Side-chain swaps in a minibinder against a DUF3024 protein

The target is a DUF3024 domain-containing protein from Ferrovum myxofaciens.

Target sequence: MERYPHPNEVDFKRIQKKLSERCRYRYVSPEVHSIPGGYEVRSPCCSRNIDKTGGTIDIARIEFNRESGTWQLYRKDHSHGTWCLESEFETLPLLLTVLNQDKHRKFWP

Starting binder sequence: NEEKLKKLEERIKILFKYFVNRAKSPEEVEEIAEILLEERKKKYPEFYEAFKKLLEELYEEFLKEKANQ

This is the structural model for those sequences.
Amino acid sequence: MERYPHPNEVDFKRIQKKLSERCRYRYVSPEVHSIPGGYEVRSPCCSRNIDKTGGTIDIARIEFNRESGTWQLYRKDHSHGTWCLESEFETLPLLLTVLNQDKHRKFWP
Amino acid sequence: NEEKLKKLEERIKILFKYFVNRAKSPEEVEEIAEILLEERKKKYPEFYEAFKKLLEELYEEFLKEKANQ
Repeated sequence: MERYPHPNEVDFKRIQKKLSERCRYRYVSPEVHSIPGGYEVRSPCCSRNIDKTGGTIDIARIEFNRESGTWQLYRKDHSHGTWCLESEFETLPLLLTVLNQDKHRKFWP
Repeated sequence: NEEKLKKLEERIKILFKYFVNRAKSPEEVEEIAEILLEERKKKYPEFYEAFKKLLEELYEEFLKEKANQ
């Protein structure tokens, strides 16, 4: 039985590629980072109200739950410095579509 | 060299099989194949055509097996 847990090169590149196609933040290049169990998305801070020093901010954490067979999308609660589970998806493409659209401005400032 | 190409092709087969077994749609399988090829193009451009041919064959085999289910 092949063992490709998270993080892995295929899912890392799927995330990186899909997020790089995002047109809403035309001057922002999001960063994807491997973490134990998944991936974290960070962005150079473009928000006028979040980081005046111009550092990177945490946007999302993406994990796969092997028990449920679902992808978990976390958002960063910047006020408390905590990760909050926002939603679960059966597929990574669906998760990335929702993250990119961000209809309710929960992830990207 | 030929030995390096054989090793790299075997690794592609192993990775493809793993992600195909996890995939939930043929569209996802196609995306996986494209990623594997793109990554190998960057690292081993001299073997690109061989990798492309291999991955096309693996995807066609997947489609044939899916059609028989």

Every structure and every effect on binding described here is computed rather than measured.

Round 1 makes the swap L36F in the binder's second helix. The starting design has no reliably modelled position on the target, so the contacts of Leu36, like those of all its residues, are unknown. The variant underperforms in silico and is also left unplaced. The parent sequence, meaning the best design so far, changes only when a variant improves on it.

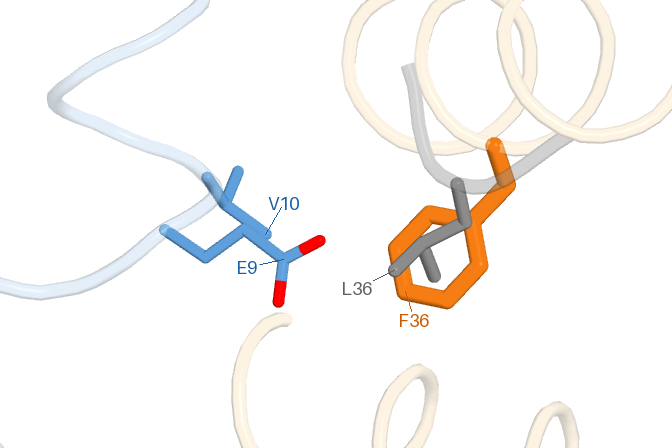
L36F near target Glu9 and Val10, with the old side chain gray, the new one orange and target residues blue. These views use one predicted model apiece and draw its polar contacts as dashes; the text counts only contacts that most of the models share.

Round 2 reverses a charge in the same helix with E31R. The result is a predicted loss, with no dependable structure to explain it.

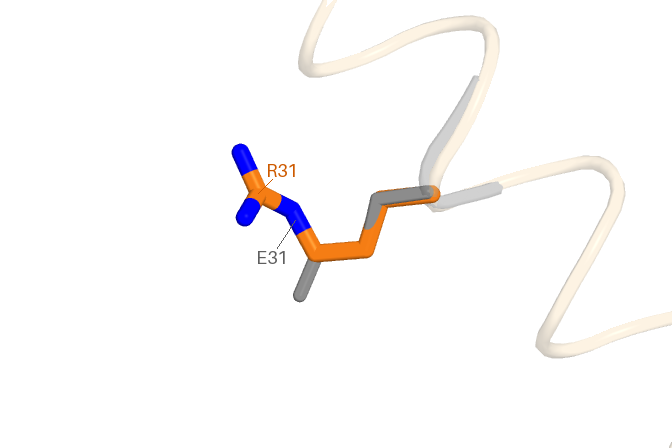
E31R, with the old binder overlaid on the new pose and no target residue close enough to draw.

Round 3 combines Y18F, removing a hydroxyl in the first helix, with I35E, adding a charge in the second. The calculation disfavors the pair. Placement remains uncertain, and the two effects cannot be separated.

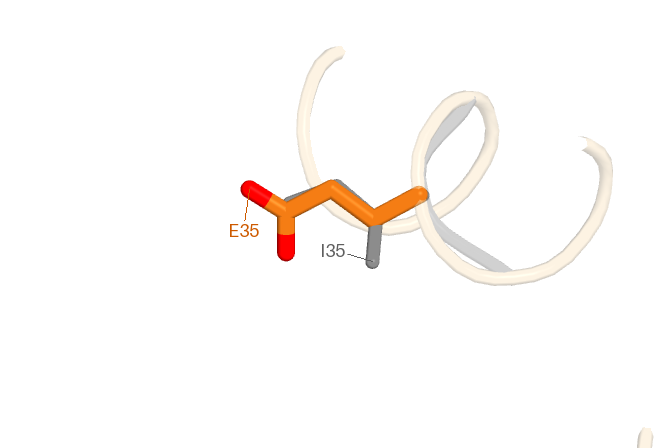
I35E, with the old binder overlaid on the new pose and no target residue within drawing range.

Round 4 changes the first helix with K7E and F19R. This variant is predicted to bind more weakly, again without trustworthy contacts to interpret.

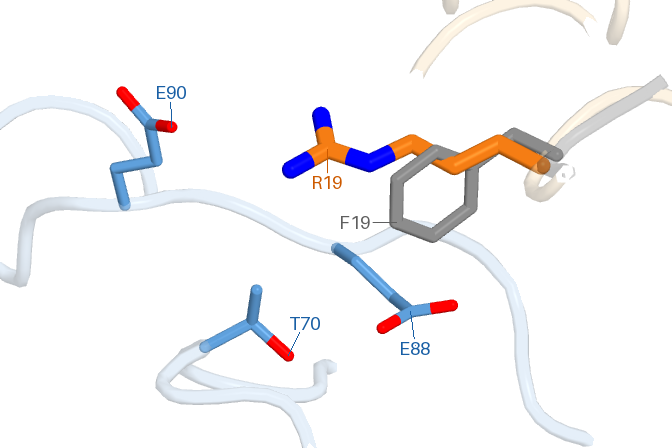
F19R near target Thr70, Glu88 and Glu90, with the old binder overlaid on the new pose.

Round 5 trades an aromatic ring for a positive charge with Y18R. It underperforms in silico, and the binding geometry stays unresolved.

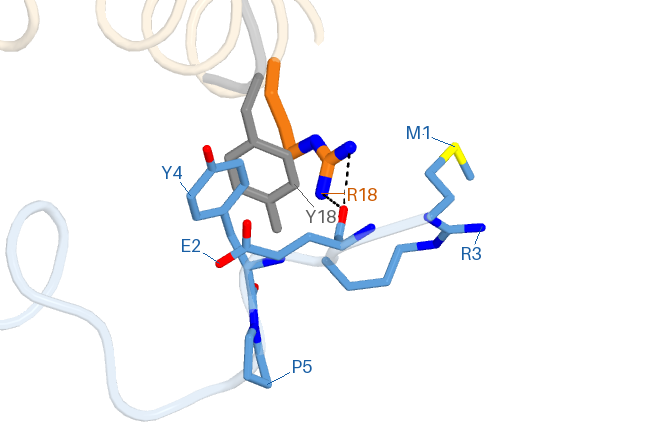
Y18R beside target residues Met1 through Pro5.

Round 6 trims a first-helix arginine with R22A. The prediction is essentially unchanged, so the starting design remains the parent sequence.

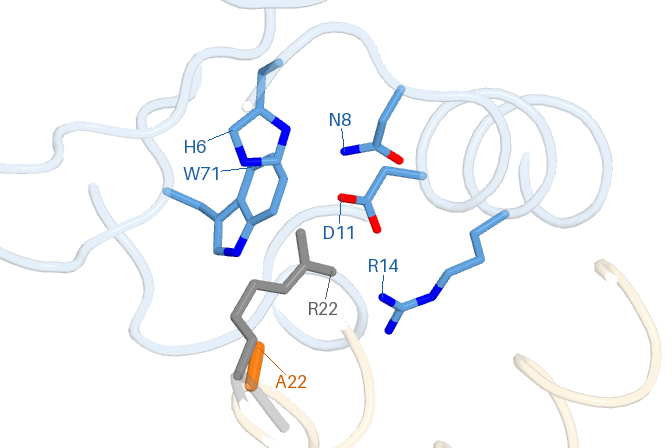
R22A with target His6, Asn8, Asp11, Arg14 and Trp71.

Round 7 replaces a second-helix lysine with a shorter, neutral amide through K43N. This brings a predicted gain and is carried forward. The binder now has a credible position on the target, although its Asn43 makes no consistent contact there, so the contacts do not explain the gain.

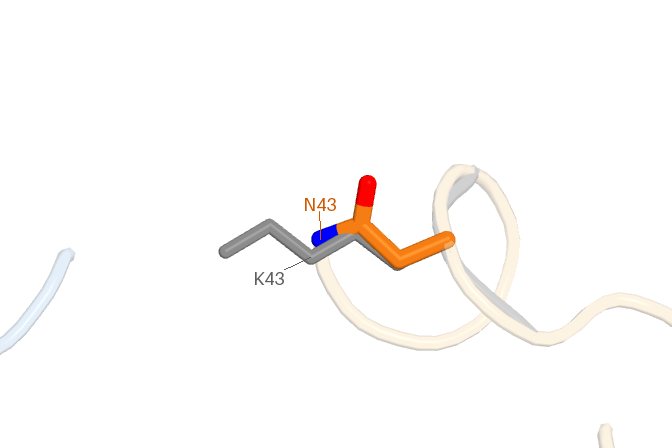
K43N, with the old binder overlaid on the new pose and no target residue near enough to show.

Round 8 tests E28L in the second helix, where binder Glu28 forms a salt bridge with target Arg14. The swap is disfavored by the calculation, and placement becomes uncertain again. Leucine probably makes a poor neighbor for the charged arginine.

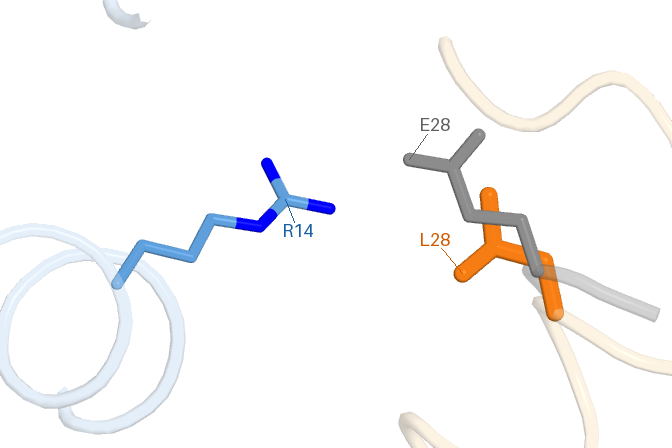
E28L beside target Arg14.

Round 9 applies I35K to an isoleucine resting against target Val10 and Lys13. The predicted loss is large, and no reliable pose remains. Lysine likely spoils a nonpolar contact while bringing a positive charge toward the target's own lysine.

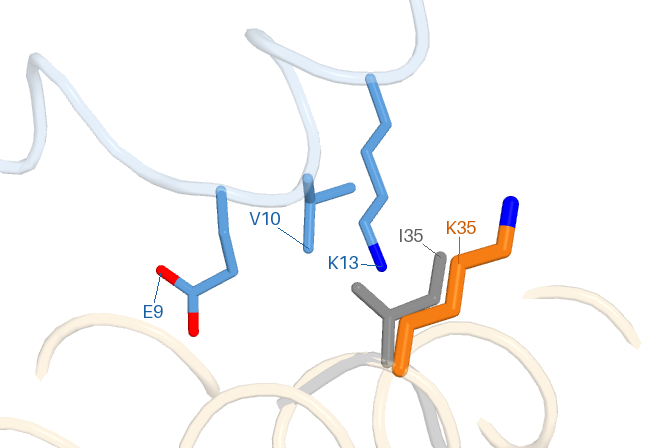
I35K with target Glu9, Val10 and Lys13, the variant superposed on the earlier pose.

Round 10 tries R11L in the first helix, where binder Arg11 hydrogen-bonds to the backbone of target Glu2, Tyr4 and Pro7. Weaker binding is predicted, with no settled pose. A leucine side chain cannot donate hydrogen bonds, which plausibly releases this target loop.

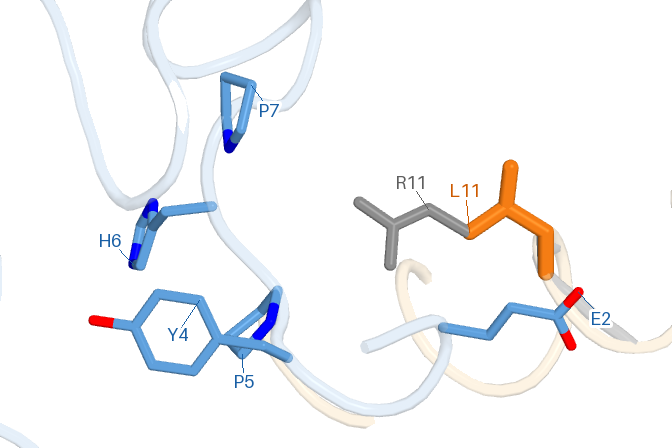
R11L with target Glu2 and Tyr4 through Pro7, the variant superposed on the earlier pose.

Round 11 makes F19L, replacing a ring that lies against target Asn8, Val10 and Asp11. The variant underperforms in silico. Leucine keeps only Val10, and the binder shifts. Its Leu15, Lys24 and Glu28 gain packing against target Glu9, Thr91 and Arg14, respectively, but its Arg11 loses the backbone hydrogen bonds. The new contacts apparently fail to compensate.

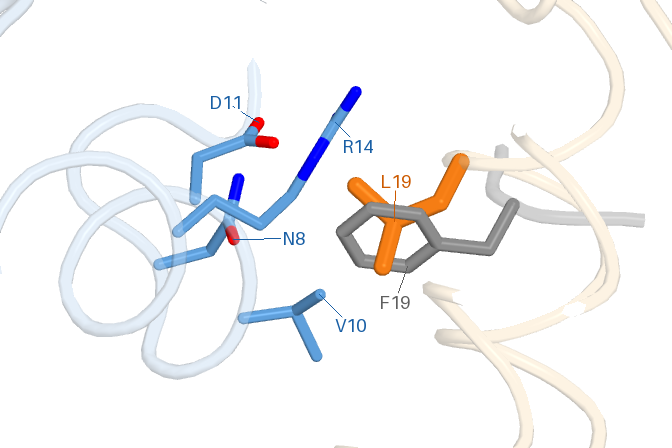
F19L with target Asn8, Val10, Asp11 and Arg14.

Round 12 pairs I14F with E61Q. Binder Ile14, in the first helix, touches target Arg3, while Glu61, in the third, has no lasting target contact. The pair outperforms the parent sequence in silico, and both swaps are kept alongside K43N. Phe14 spans target Arg3, Tyr4 and Pro5. Broader coverage of the loop may help, but neither swap is tested alone.

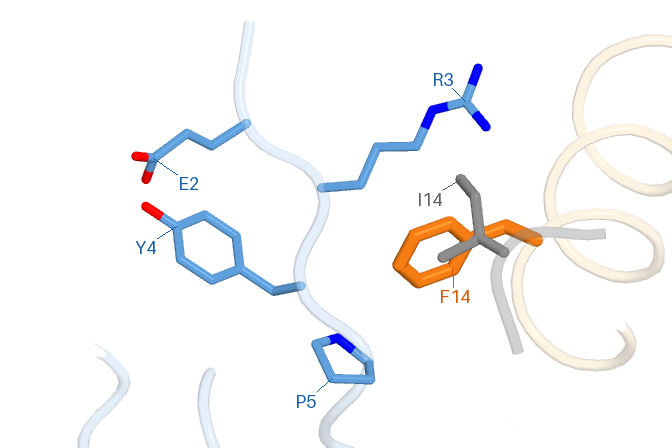
I14F with target Glu2, Arg3, Tyr4 and Pro5.

Round 13 combines R11K and E38Y. Binder Arg11 now bonds to the backbone of target Tyr4 and Pro7, and Glu38, in the second helix, only grazes target Lys13. The calculation strongly disfavors the variant and cannot place it reliably. Lysine keeps the charge but may lack the reach and hydrogen-bonding geometry of arginine, though the tyrosine could also be responsible.

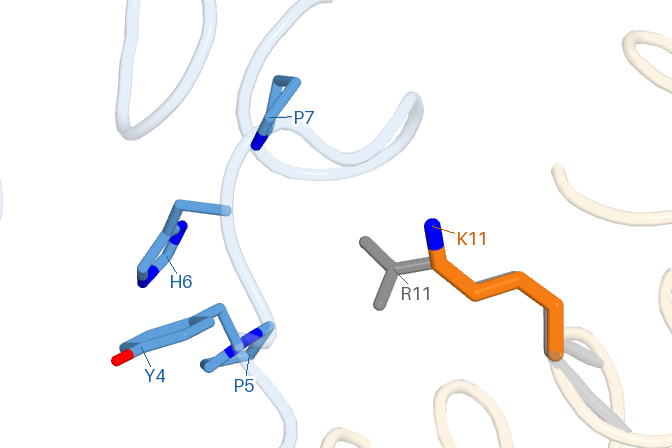
R11K with target Tyr4 through Pro7, the variant superposed on the earlier pose.

Round 14 makes E28Q and E39D in the second helix. Binder Glu28 pairs with target Arg14, while binder Glu39 touches target Glu9 and forms a salt bridge with Lys13. Predicted binding is about the same, and neither swap is kept. Both bridges disappear, and binder Asp39 sits against the like-charged Glu9. The bridges therefore seem dispensable, at least in this combination.

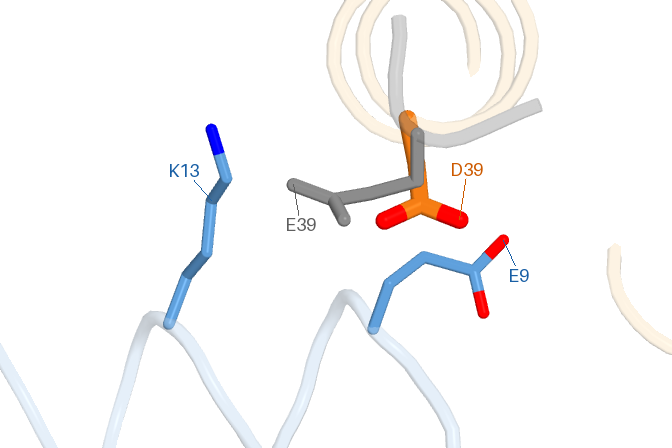
E39D with target Glu9 and Lys13.

Round 15 introduces Y18K and I32R. Binder Tyr18 leans on target Pro5, and Ile32, in the second helix, meets target Val10. A large predicted loss follows, and the pose becomes uncertain. Both swaps put charges at nonpolar contacts, so either could account for it.

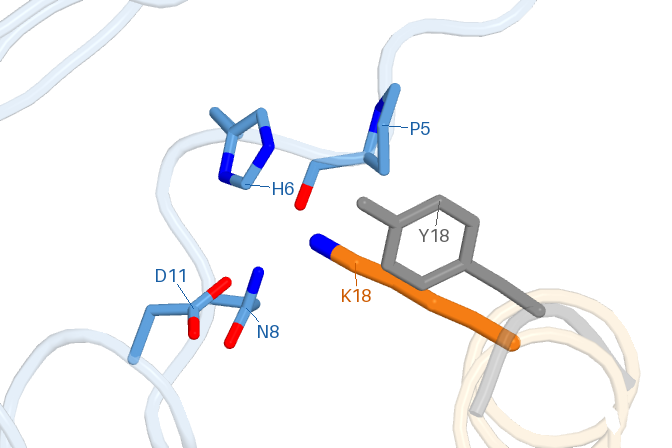
Y18K with target Pro5, His6, Asn8 and Asp11, the variant superposed on the earlier pose.

Round 16 joins R11Q to E28L, altering the binder's links to the target's loop backbone and Arg14. The variant is predicted to bind much more weakly and has no dependable placement. E28L was already unfavorable in an earlier parent sequence, and glutamine may be too short to replace arginine, but their shares are unknown.

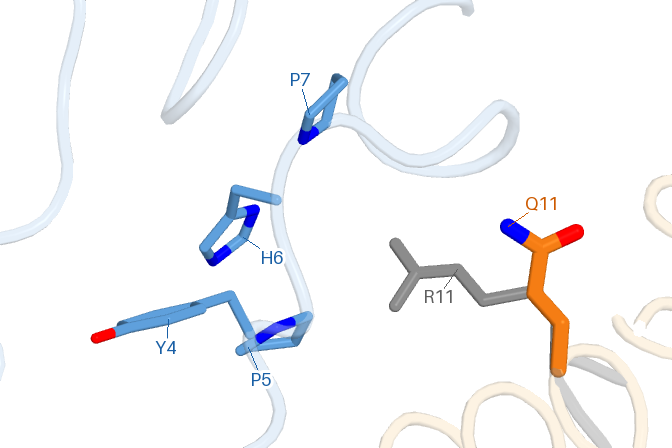
R11Q with target Tyr4 through Pro7, the variant superposed on the earlier pose.

Round 17 tests Y18E alone, replacing the ring against target Pro5. It underperforms by a wide margin in silico. The binder moves, bringing its Glu18 and Phe19 against target Tyr4, its Arg22 into a salt bridge with target Asp11, and its Glu28 against target Arg14. Meanwhile, binder Arg11 loses its backbone bonds and Phe14 leaves target Arg3. Tyrosine probably helps hold the loop in register, consistent with the predicted loss for every charged replacement tried.

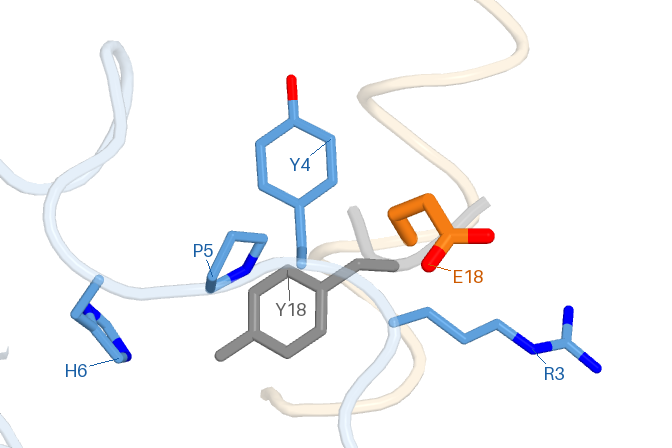
Y18E with target Arg3, Tyr4, Pro5 and His6.

Round 18 shortens the partner of target Arg14 with E28A. The outcome is a predicted loss, and alanine makes no persistent target contact. Since leucine is also disfavored while glutamine is tolerated alongside E39D, a long polar side chain may matter more here than charge itself.

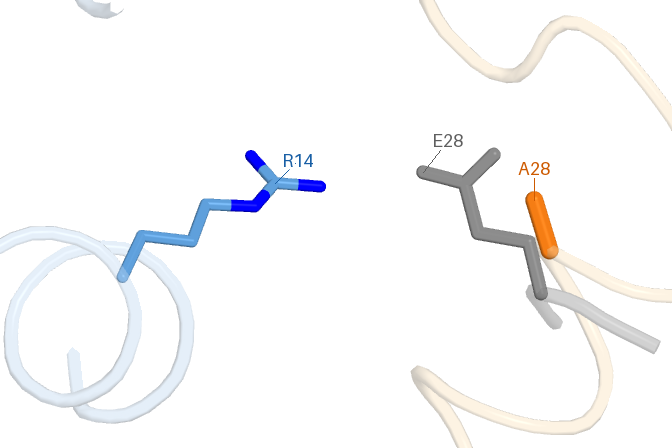
E28A beside target Arg14.

Round 19 applies F19Q to the ring contacting target Asn8, Val10 and Asp11. The variant is predicted to bind much more tightly and becomes the parent sequence. Gln19 still touches Val10 and hydrogen-bonds to target Asn8, Asp11 and Arg14, while binder Arg22 gains a salt bridge with Asp11. An amide both donates and accepts hydrogen bonds, which likely suits this polar patch. The side chains of phenylalanine and leucine do neither, and that of arginine, tried only with K7E, can only donate.

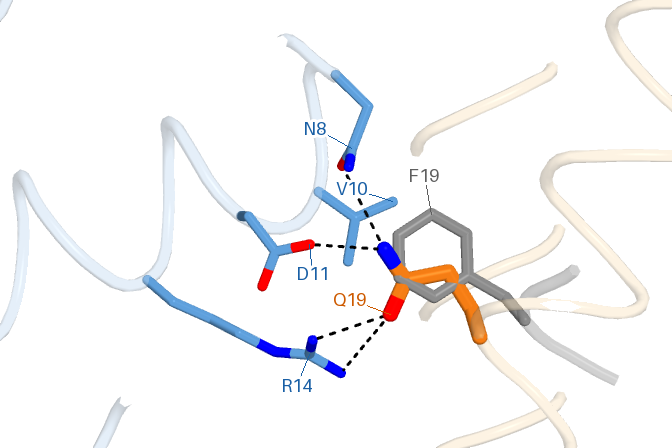
F19Q with target Asn8, Val10, Asp11 and Arg14.

The best design overall carries I14F, F19Q, K43N and E61Q. It far outperforms the starting design in silico, and its interface is modelled with confidence.

Final binder sequence: NEEKLKKLEERIKFLFKYQVNRAKSPEEVEEIAEILLEERKKNYPEFYEAFKKLLEELYEQFLKEKANQ

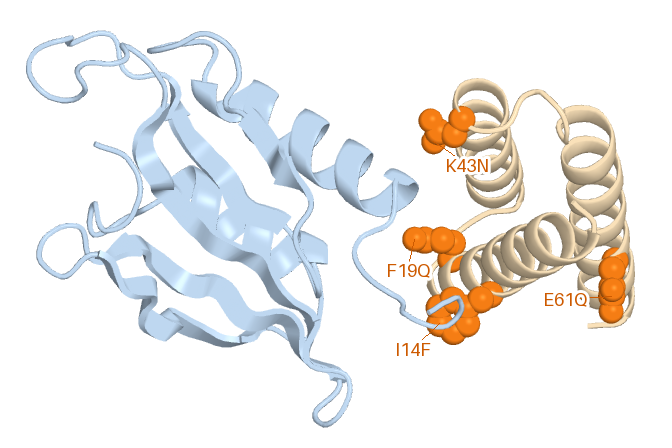
The final complex, with the target pale blue, the binder pale orange and side chains that differ from the start as orange spheres.

The predictions favor a binder that holds the target's N-terminal loop with one helix and covers the adjoining target helix with another. Along the loop, they favor arginine at binder position 11 for backbone hydrogen bonds, and tyrosine at 18 to lie against target Pro5 and hydrogen-bond to His6. Phenylalanine at 14 fits over target Arg3 through Pro5, though its predicted gain is shared with E61Q. At binder position 19, glutamine is strongly preferred for the patch formed by target Asn8, Asp11 and Arg14, with binder Arg22 pairing alongside.

On the binder's second helix, the models favor aliphatic side chains at 32, 35 and 36 around target Val10, and a long polar residue at 28 near target Arg14. Binder Arg40 pairs with target Glu9 but is untested, and Asn43 is favored for reasons the contacts do not reveal. The predictions argue against charges at binder positions 18 and 35, leucine or alanine at 28, leucine at 19, phenylalanine at 36, arginine at 31, and giving up Arg11.